Designing a nanobody against a YdhG-like protein

The target is a YdhG-like domain-containing protein from Cytophagales, and the sequence shown may be one domain of it. The binding site lies mainly along a helix near its C-terminus, with neighbouring residues from another helix, a strand and loops.

Target sequence: MTVRTFIADQPSPQREIMTILRSWILDLGQHIQEKISAKIPYFYFYGPLCYLHAQRDGVDLGFTKGYELTDEEKLLESRGRKHVKTITFFSVTQLEEQEESLRHILNEAAILNEYRFRQQQKKKAK

Starting nanobody sequence: DVQLQASGGGSVQAGGSLRLSCVASQNILDDYIMGWYRQVPGSQRERVALIYYEQTSYAGSVEGRFTISRDNAKNSIYLQMNNLKPEDSAVYYCRAINDREYWGQGTQVTVSS

Every structure and binding change described here is a computational prediction, not an experimental observation. Residues are numbered sequentially along each chain, without an antibody numbering scheme. Each step makes one mutation in the parent sequence, the best design up to that point, and is compared with it.

Step 1. Changing Y to V at position 52, in CDR2, is predicted to be strongly deleterious. The parent's tyrosine lies against target E114, Y115 and R118, whereas the valine variant has no reliable bound pose. A short, nonpolar side chain probably cannot span these residues and offers nothing in exchange. The mutation is discarded.

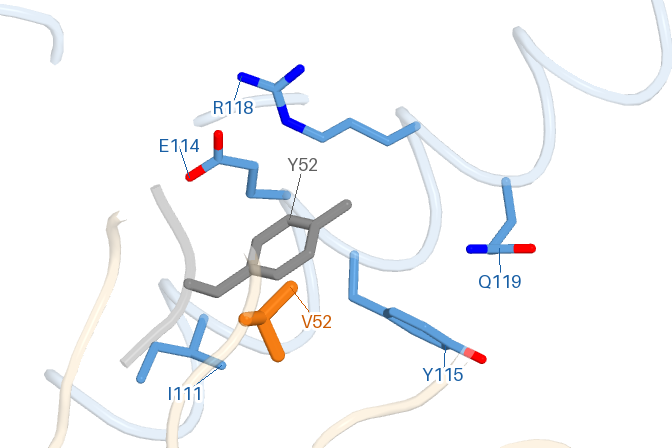
Y to V at position 52 beside target E114, Y115 and R118, with the old side chain gray, the new one orange and target residues blue. Here and below, any dashes link polar atoms that lie close in one sampled model; a bond that most other predictions lack is treated as absent in the text.

Step 2. With I to D at position 33, in CDR1, the modelled interface deteriorates sharply. Isoleucine rests on target I111 and Y115, and the aspartate variant cannot be placed with confidence. Losing a close hydrophobic fit is a likely cause, perhaps compounded by putting a charge against a nonpolar surface. I33 stays.

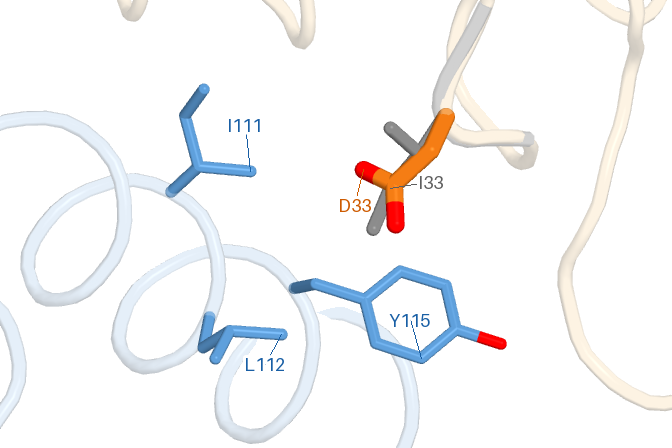
I to D at position 33 near target I111, L112 and Y115, with the variant overlaid on the parent's pose.

Step 3. The mutation Q to R at position 55, in CDR2, is predicted to be beneficial. Glutamine contacts target F45 and I111. Arginine keeps these partners, also lies along N107 and A110, and hydrogen-bonds to N107 and the backbone of L28. Its length probably lets it cover the nonpolar patch while reaching acceptors beyond. Elsewhere, binder Y52 and Y58 gain packing on target I111 and H104 respectively, while binder D30 loses its backbone hydrogen bond to K122 and binder N98 leaves Y115. This variant becomes the parent sequence.

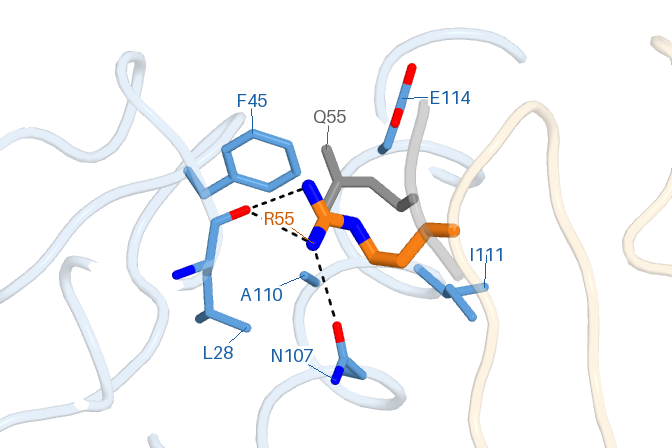
Q to R at position 55, with target L28, F45, N107, A110 and I111.

Step 4. Computed binding goes down steeply with L to V at position 50, in CDR2. Leucine sits against target E108, but no dependable pose emerges with valine. The shorter side chain may leave a gap or alter the support for CDR2, though the contact alone does not explain so large an effect. Leucine is retained.

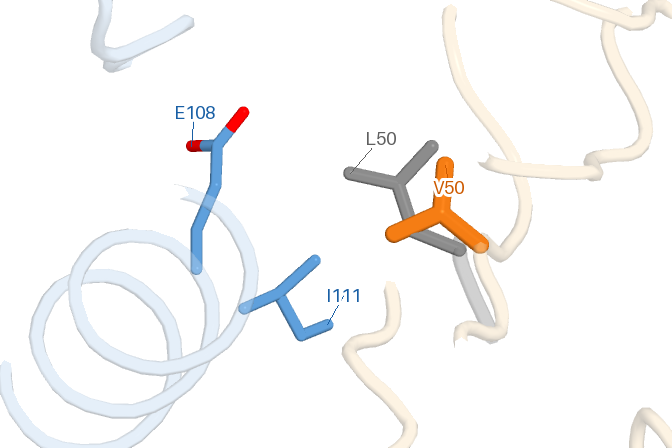
L to V at position 50, next to target E108 and I111.

Step 5. The variant with Y to M at position 52 ranks far lower. The tyrosine now covers target I111, E114, Y115 and R118, and with methionine the binding mode becomes uncertain. Methionine is longer than valine, so reach alone seems insufficient. Neither reproduces the ring's broad surface or supplies a strong polar interaction in its place. The parent is unchanged.

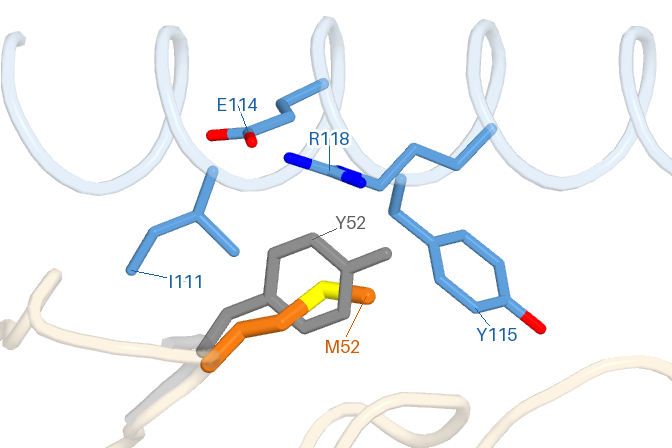
Y to M at position 52, superposed on the parent's pose, with target I111, E114, Y115 and R118.

Step 6. Substituting D to P at position 31, in CDR1, is predicted to be highly deleterious. The aspartate forms a salt bridge with target K122 and a backbone hydrogen bond to Q119, while the proline variant yields no credible pose. Proline removes the charge and the backbone NH and also restricts the loop, any of which could be responsible. D31 is kept.

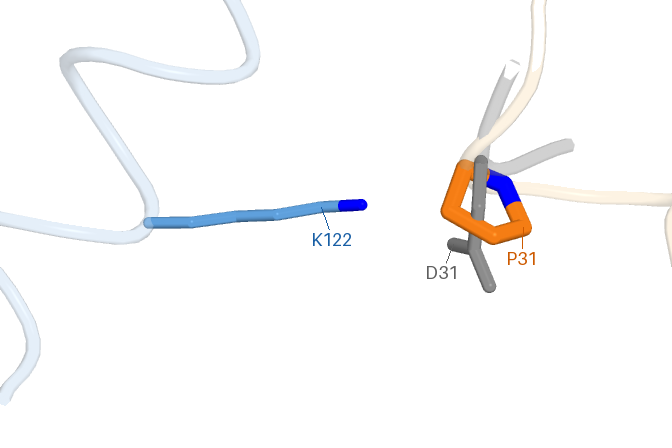
D to P at position 31, beside target K122.

Step 7. With Y to F at position 53, in CDR2, the nanobody is predicted to bind more tightly. Both rings lie against target R118, a pairing that suits arginine's flat, charged end. The hydroxyl appears dispensable, but the unchanged contact does not reveal why removing it helps. F53 joins R55 in the parent sequence.

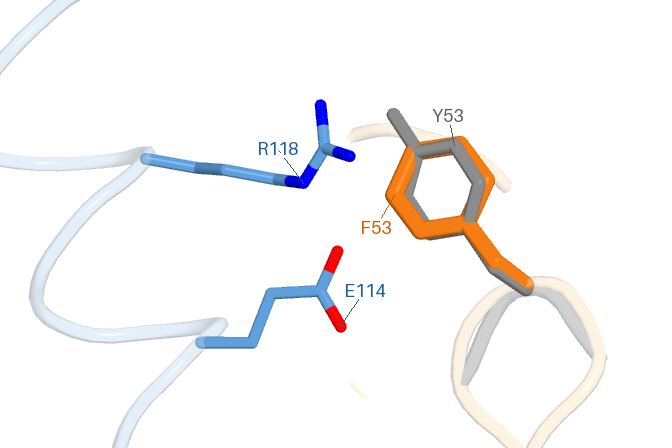
Y to F at position 53, with target E114 and R118.

Step 8. Computed binding goes down with Y to V at position 58, in CDR2. Valine still touches target H104, as tyrosine does, and adds a backbone hydrogen bond to it. Nearby, binder S61 gains a hydrogen bond to target E72, but binder E63 loses one to H104, and binder E46 comes close to the similarly charged E72. That repulsion and the smaller side chain may outweigh the gains. Y58 remains.

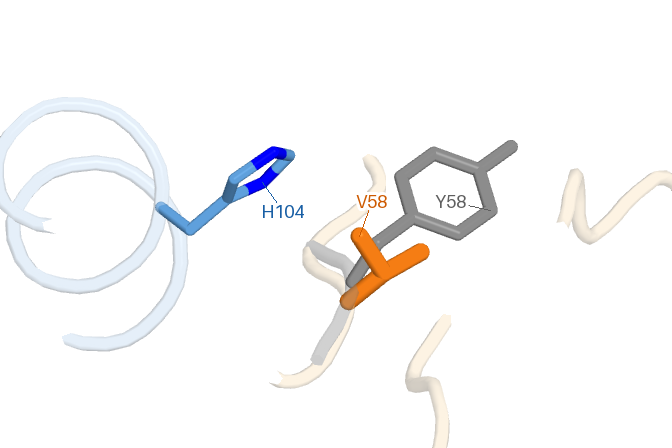
Y to V at position 58, alongside target H104.

Step 9. The mutation A to H at position 59, in CDR2, ranks lower. Alanine only grazes target E72, whereas histidine presses against it. A backbone hydrogen bond to E72 is lost from binder G60, and another appears from binder R47. The larger residue may displace this target loop, although the contacts give no clear reason for the decline. Alanine stays.

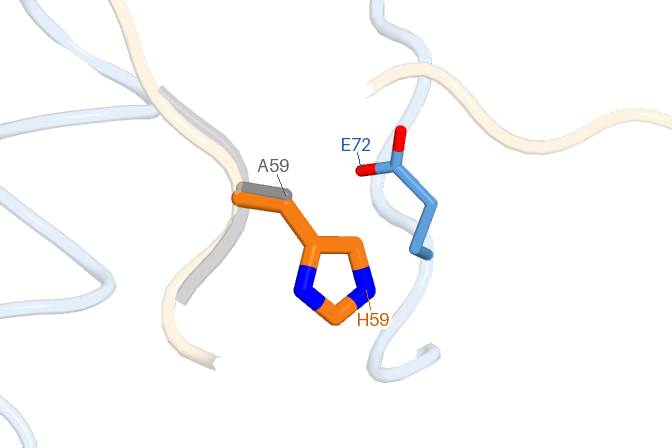
A to H at position 59, next to target E72.

Step 10. The modelled interface deteriorates with Y to M at position 32, in CDR1. Tyrosine makes marginal contact with target Y115, and methionine has no persistent partner. Binder N98 gains a backbone hydrogen bond to Y115, but binder D31 loses its own to Q119, and binder Y52 parts from R118. These indirect changes suggest that Y32 helps position its neighbours. The mutation is dropped.

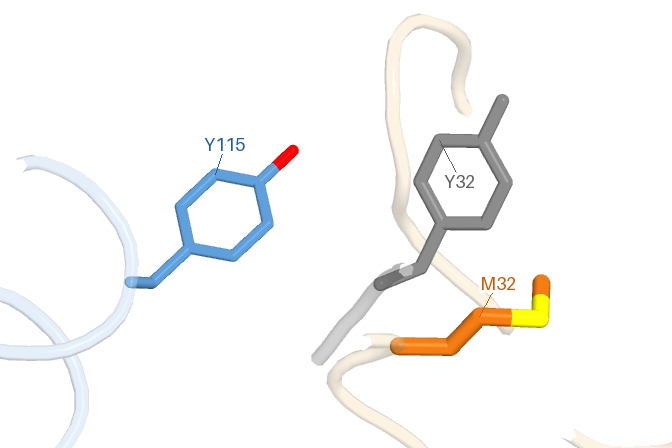
Y to M at position 32, near target Y115.

Step 11. With L to Q at position 50, the nanobody is predicted to bind much more weakly. Leucine's contact with target E108 gives way to a complex with no well-defined pose. Glutamine could in principle hydrogen-bond to a glutamate, yet it fares as poorly as valine. The position seems to need leucine's combination of size and nonpolar shape, so L50 is kept.

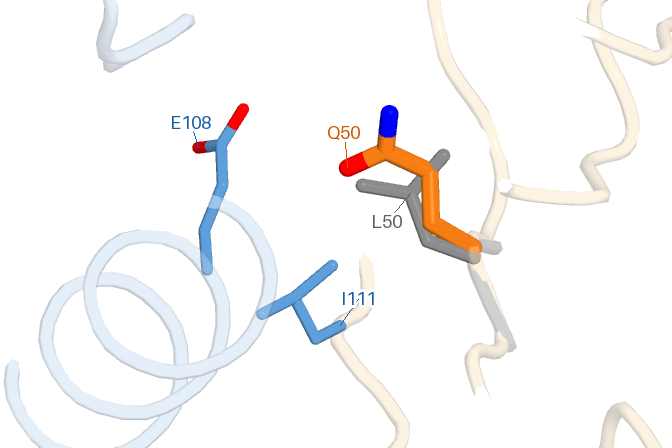
L to Q at position 50, with target E108 and I111.

Step 12. The change S to V at position 57, in CDR2, is predicted to be roughly neutral. Serine hydrogen-bonds to the backbone of target H104 and touches N107 and E108, while valine simply packs against these residues. Binder L50 loses contact with E108, and binder R55 loses its hydrogen bond and packing with N107. Added nonpolar contact may offset the losses. The parent keeps its serine.

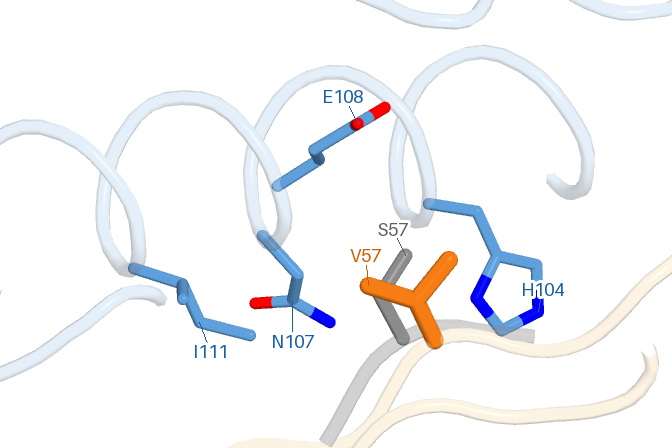
S to V at position 57, among target H104, N107, E108 and I111.

Step 13. Computed binding goes down markedly with F to W at position 53. Tryptophan still rests on target R118, and binder N98 regains contact with Y115. However, binder L50 and S57 lose their packing on E108, and binder R55 loses its packing on N107. The bulkier ring may push CDR2 out of place, which fits the smallest of the three aromatics ranking highest. F53 is retained.

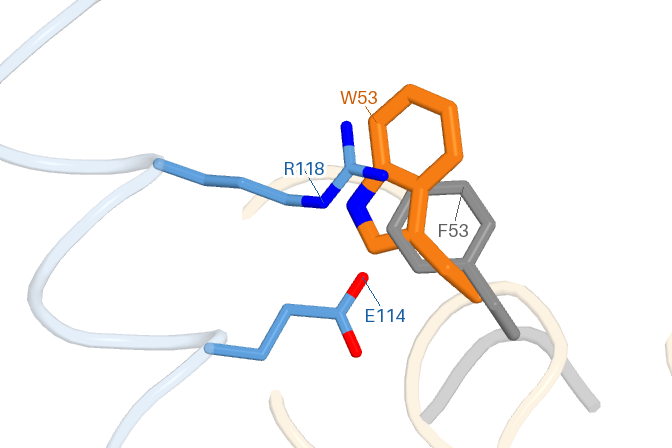
F to W at position 53, beside target E114 and R118.

Step 14. The variant with I to L at position 33 ranks far lower. Isoleucine fits against target I111 and Y115, but its isomer produces no trustworthy pose. Since leucine and aspartate both fare badly, hydrophobicity alone appears insufficient. Isoleucine's branch close to the backbone may matter for the fit or for the loop's shape. I33 is preserved.

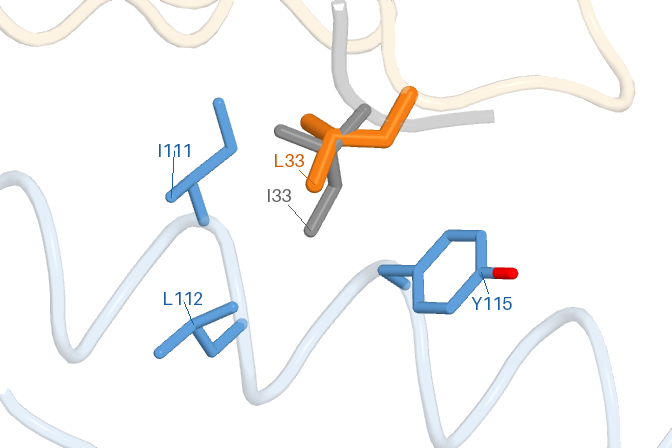
I to L at position 33, with target I111, L112 and Y115.

Step 15. Making the mutation Y to L at position 32 is predicted to be strongly deleterious. Leucine, like tyrosine, scarcely meets target Y115, yet binder D31 again loses its backbone hydrogen bond to Q119. The shared loss with methionine supports a structural role for the tyrosine, though it does not explain why leucine is more damaging. Y32 stays.

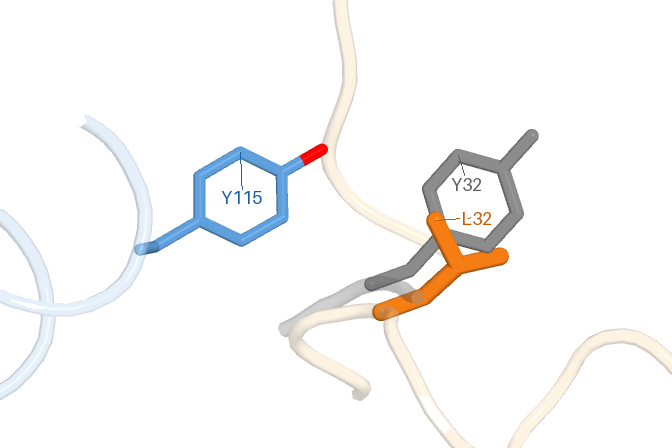
Y to L at position 32, close to target Y115.

Step 16. The modelled interface improves with Y to K at position 52. Tyrosine's packing on target I111, E114, Y115 and R118 is replaced by a salt bridge to E114, although the lysine also sits near the positive R118. The whole pose shifts. Binder I33 gains contact with E114, and in the framework Y37 hydrogen-bonds to target Y115 while R47 moves from T70 onto Y115. Binder D31 loses its links to Q119 and K122. Unlike valine and methionine, lysine offers a charge pairing in exchange for the ring, which may explain the gain together with the new pose. This variant becomes the parent sequence.

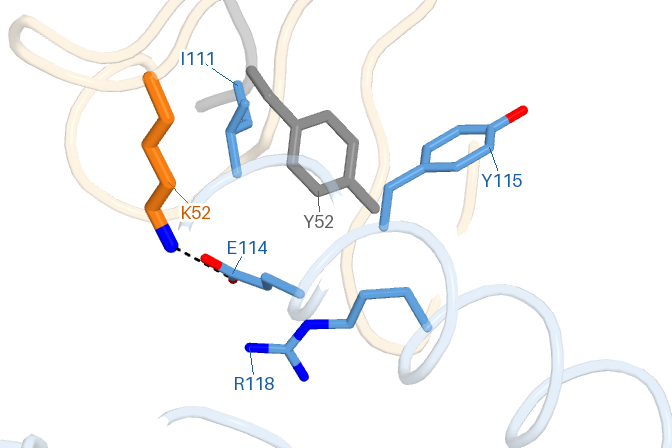
Y to K at position 52, with target I111, E114, Y115 and R118.

Step 17. With R to K at position 55, computed binding is essentially unchanged. Both residues hydrogen-bond to the backbone of target L28 and lie along N107, A110 and I111. A long side chain ending in a positively charged donor therefore seems sufficient. The parent retains arginine.

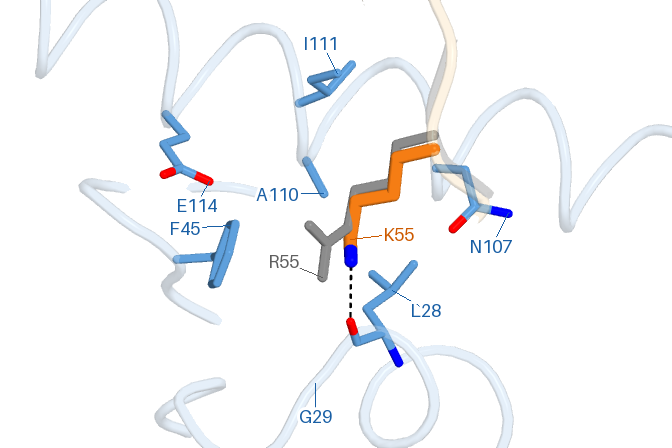
R to K at position 55, with target L28, F45, N107, A110 and I111.

The best design is the one from step 16, combining Q to R at position 55, Y to F at position 53 and Y to K at position 52. It ranks far higher than the starting nanobody, and its interface is predicted with moderate confidence.

Final nanobody sequence: DVQLQASGGGSVQAGGSLRLSCVASQNILDDYIMGWYRQVPGSQRERVALIKFERTSYAGSVEGRFTISRDNAKNSIYLQMNNLKPEDSAVYYCRAINDREYWGQGTQVTVSS

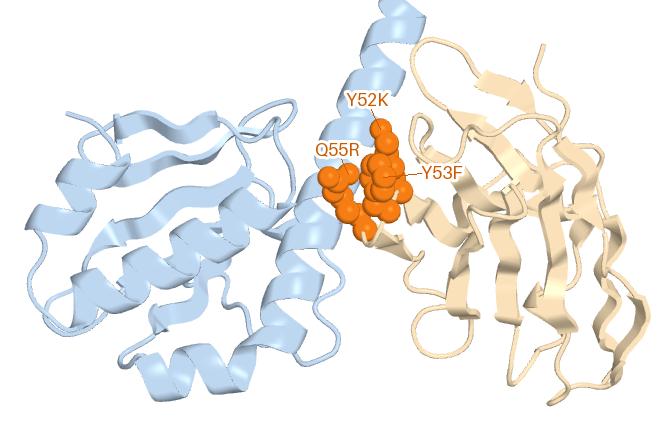
The final complex, with the target pale blue, the nanobody pale orange and side chains that differ from the start shown as orange spheres.

Against this target, the predictions favor a binder that covers I111 and Y115 and pairs with the polar groups around them. In the final model, binder I33, Y37, R47, L50 and I97 gather around target Y115. Binder position 55 is best served by a long, positive residue, R or K, that crosses target A110 and I111 to reach the L28 backbone. At binder position 52, lysine paired with target E114 is preferred to tyrosine. The acidic CDR3 residues D99 and E101 form salt bridges with target R118 and K122 respectively, although neither is tested by mutation.

The predictions also favor keeping I33, L50 and Y58, with phenylalanine at position 53, alanine at 59 and either serine or valine at 57. The changes to avoid are valine or methionine at 52, tryptophan at 53, proline at 31 and aliphatic replacements for Y32, and even conservative swaps at 33 and 50 are computed to be costly. Apart from those at positions 52 and 55, these preferences come from before the pose shift and may not all carry over, especially at 31, 32, 53, 58 and 59, which are not among the final model's contacts.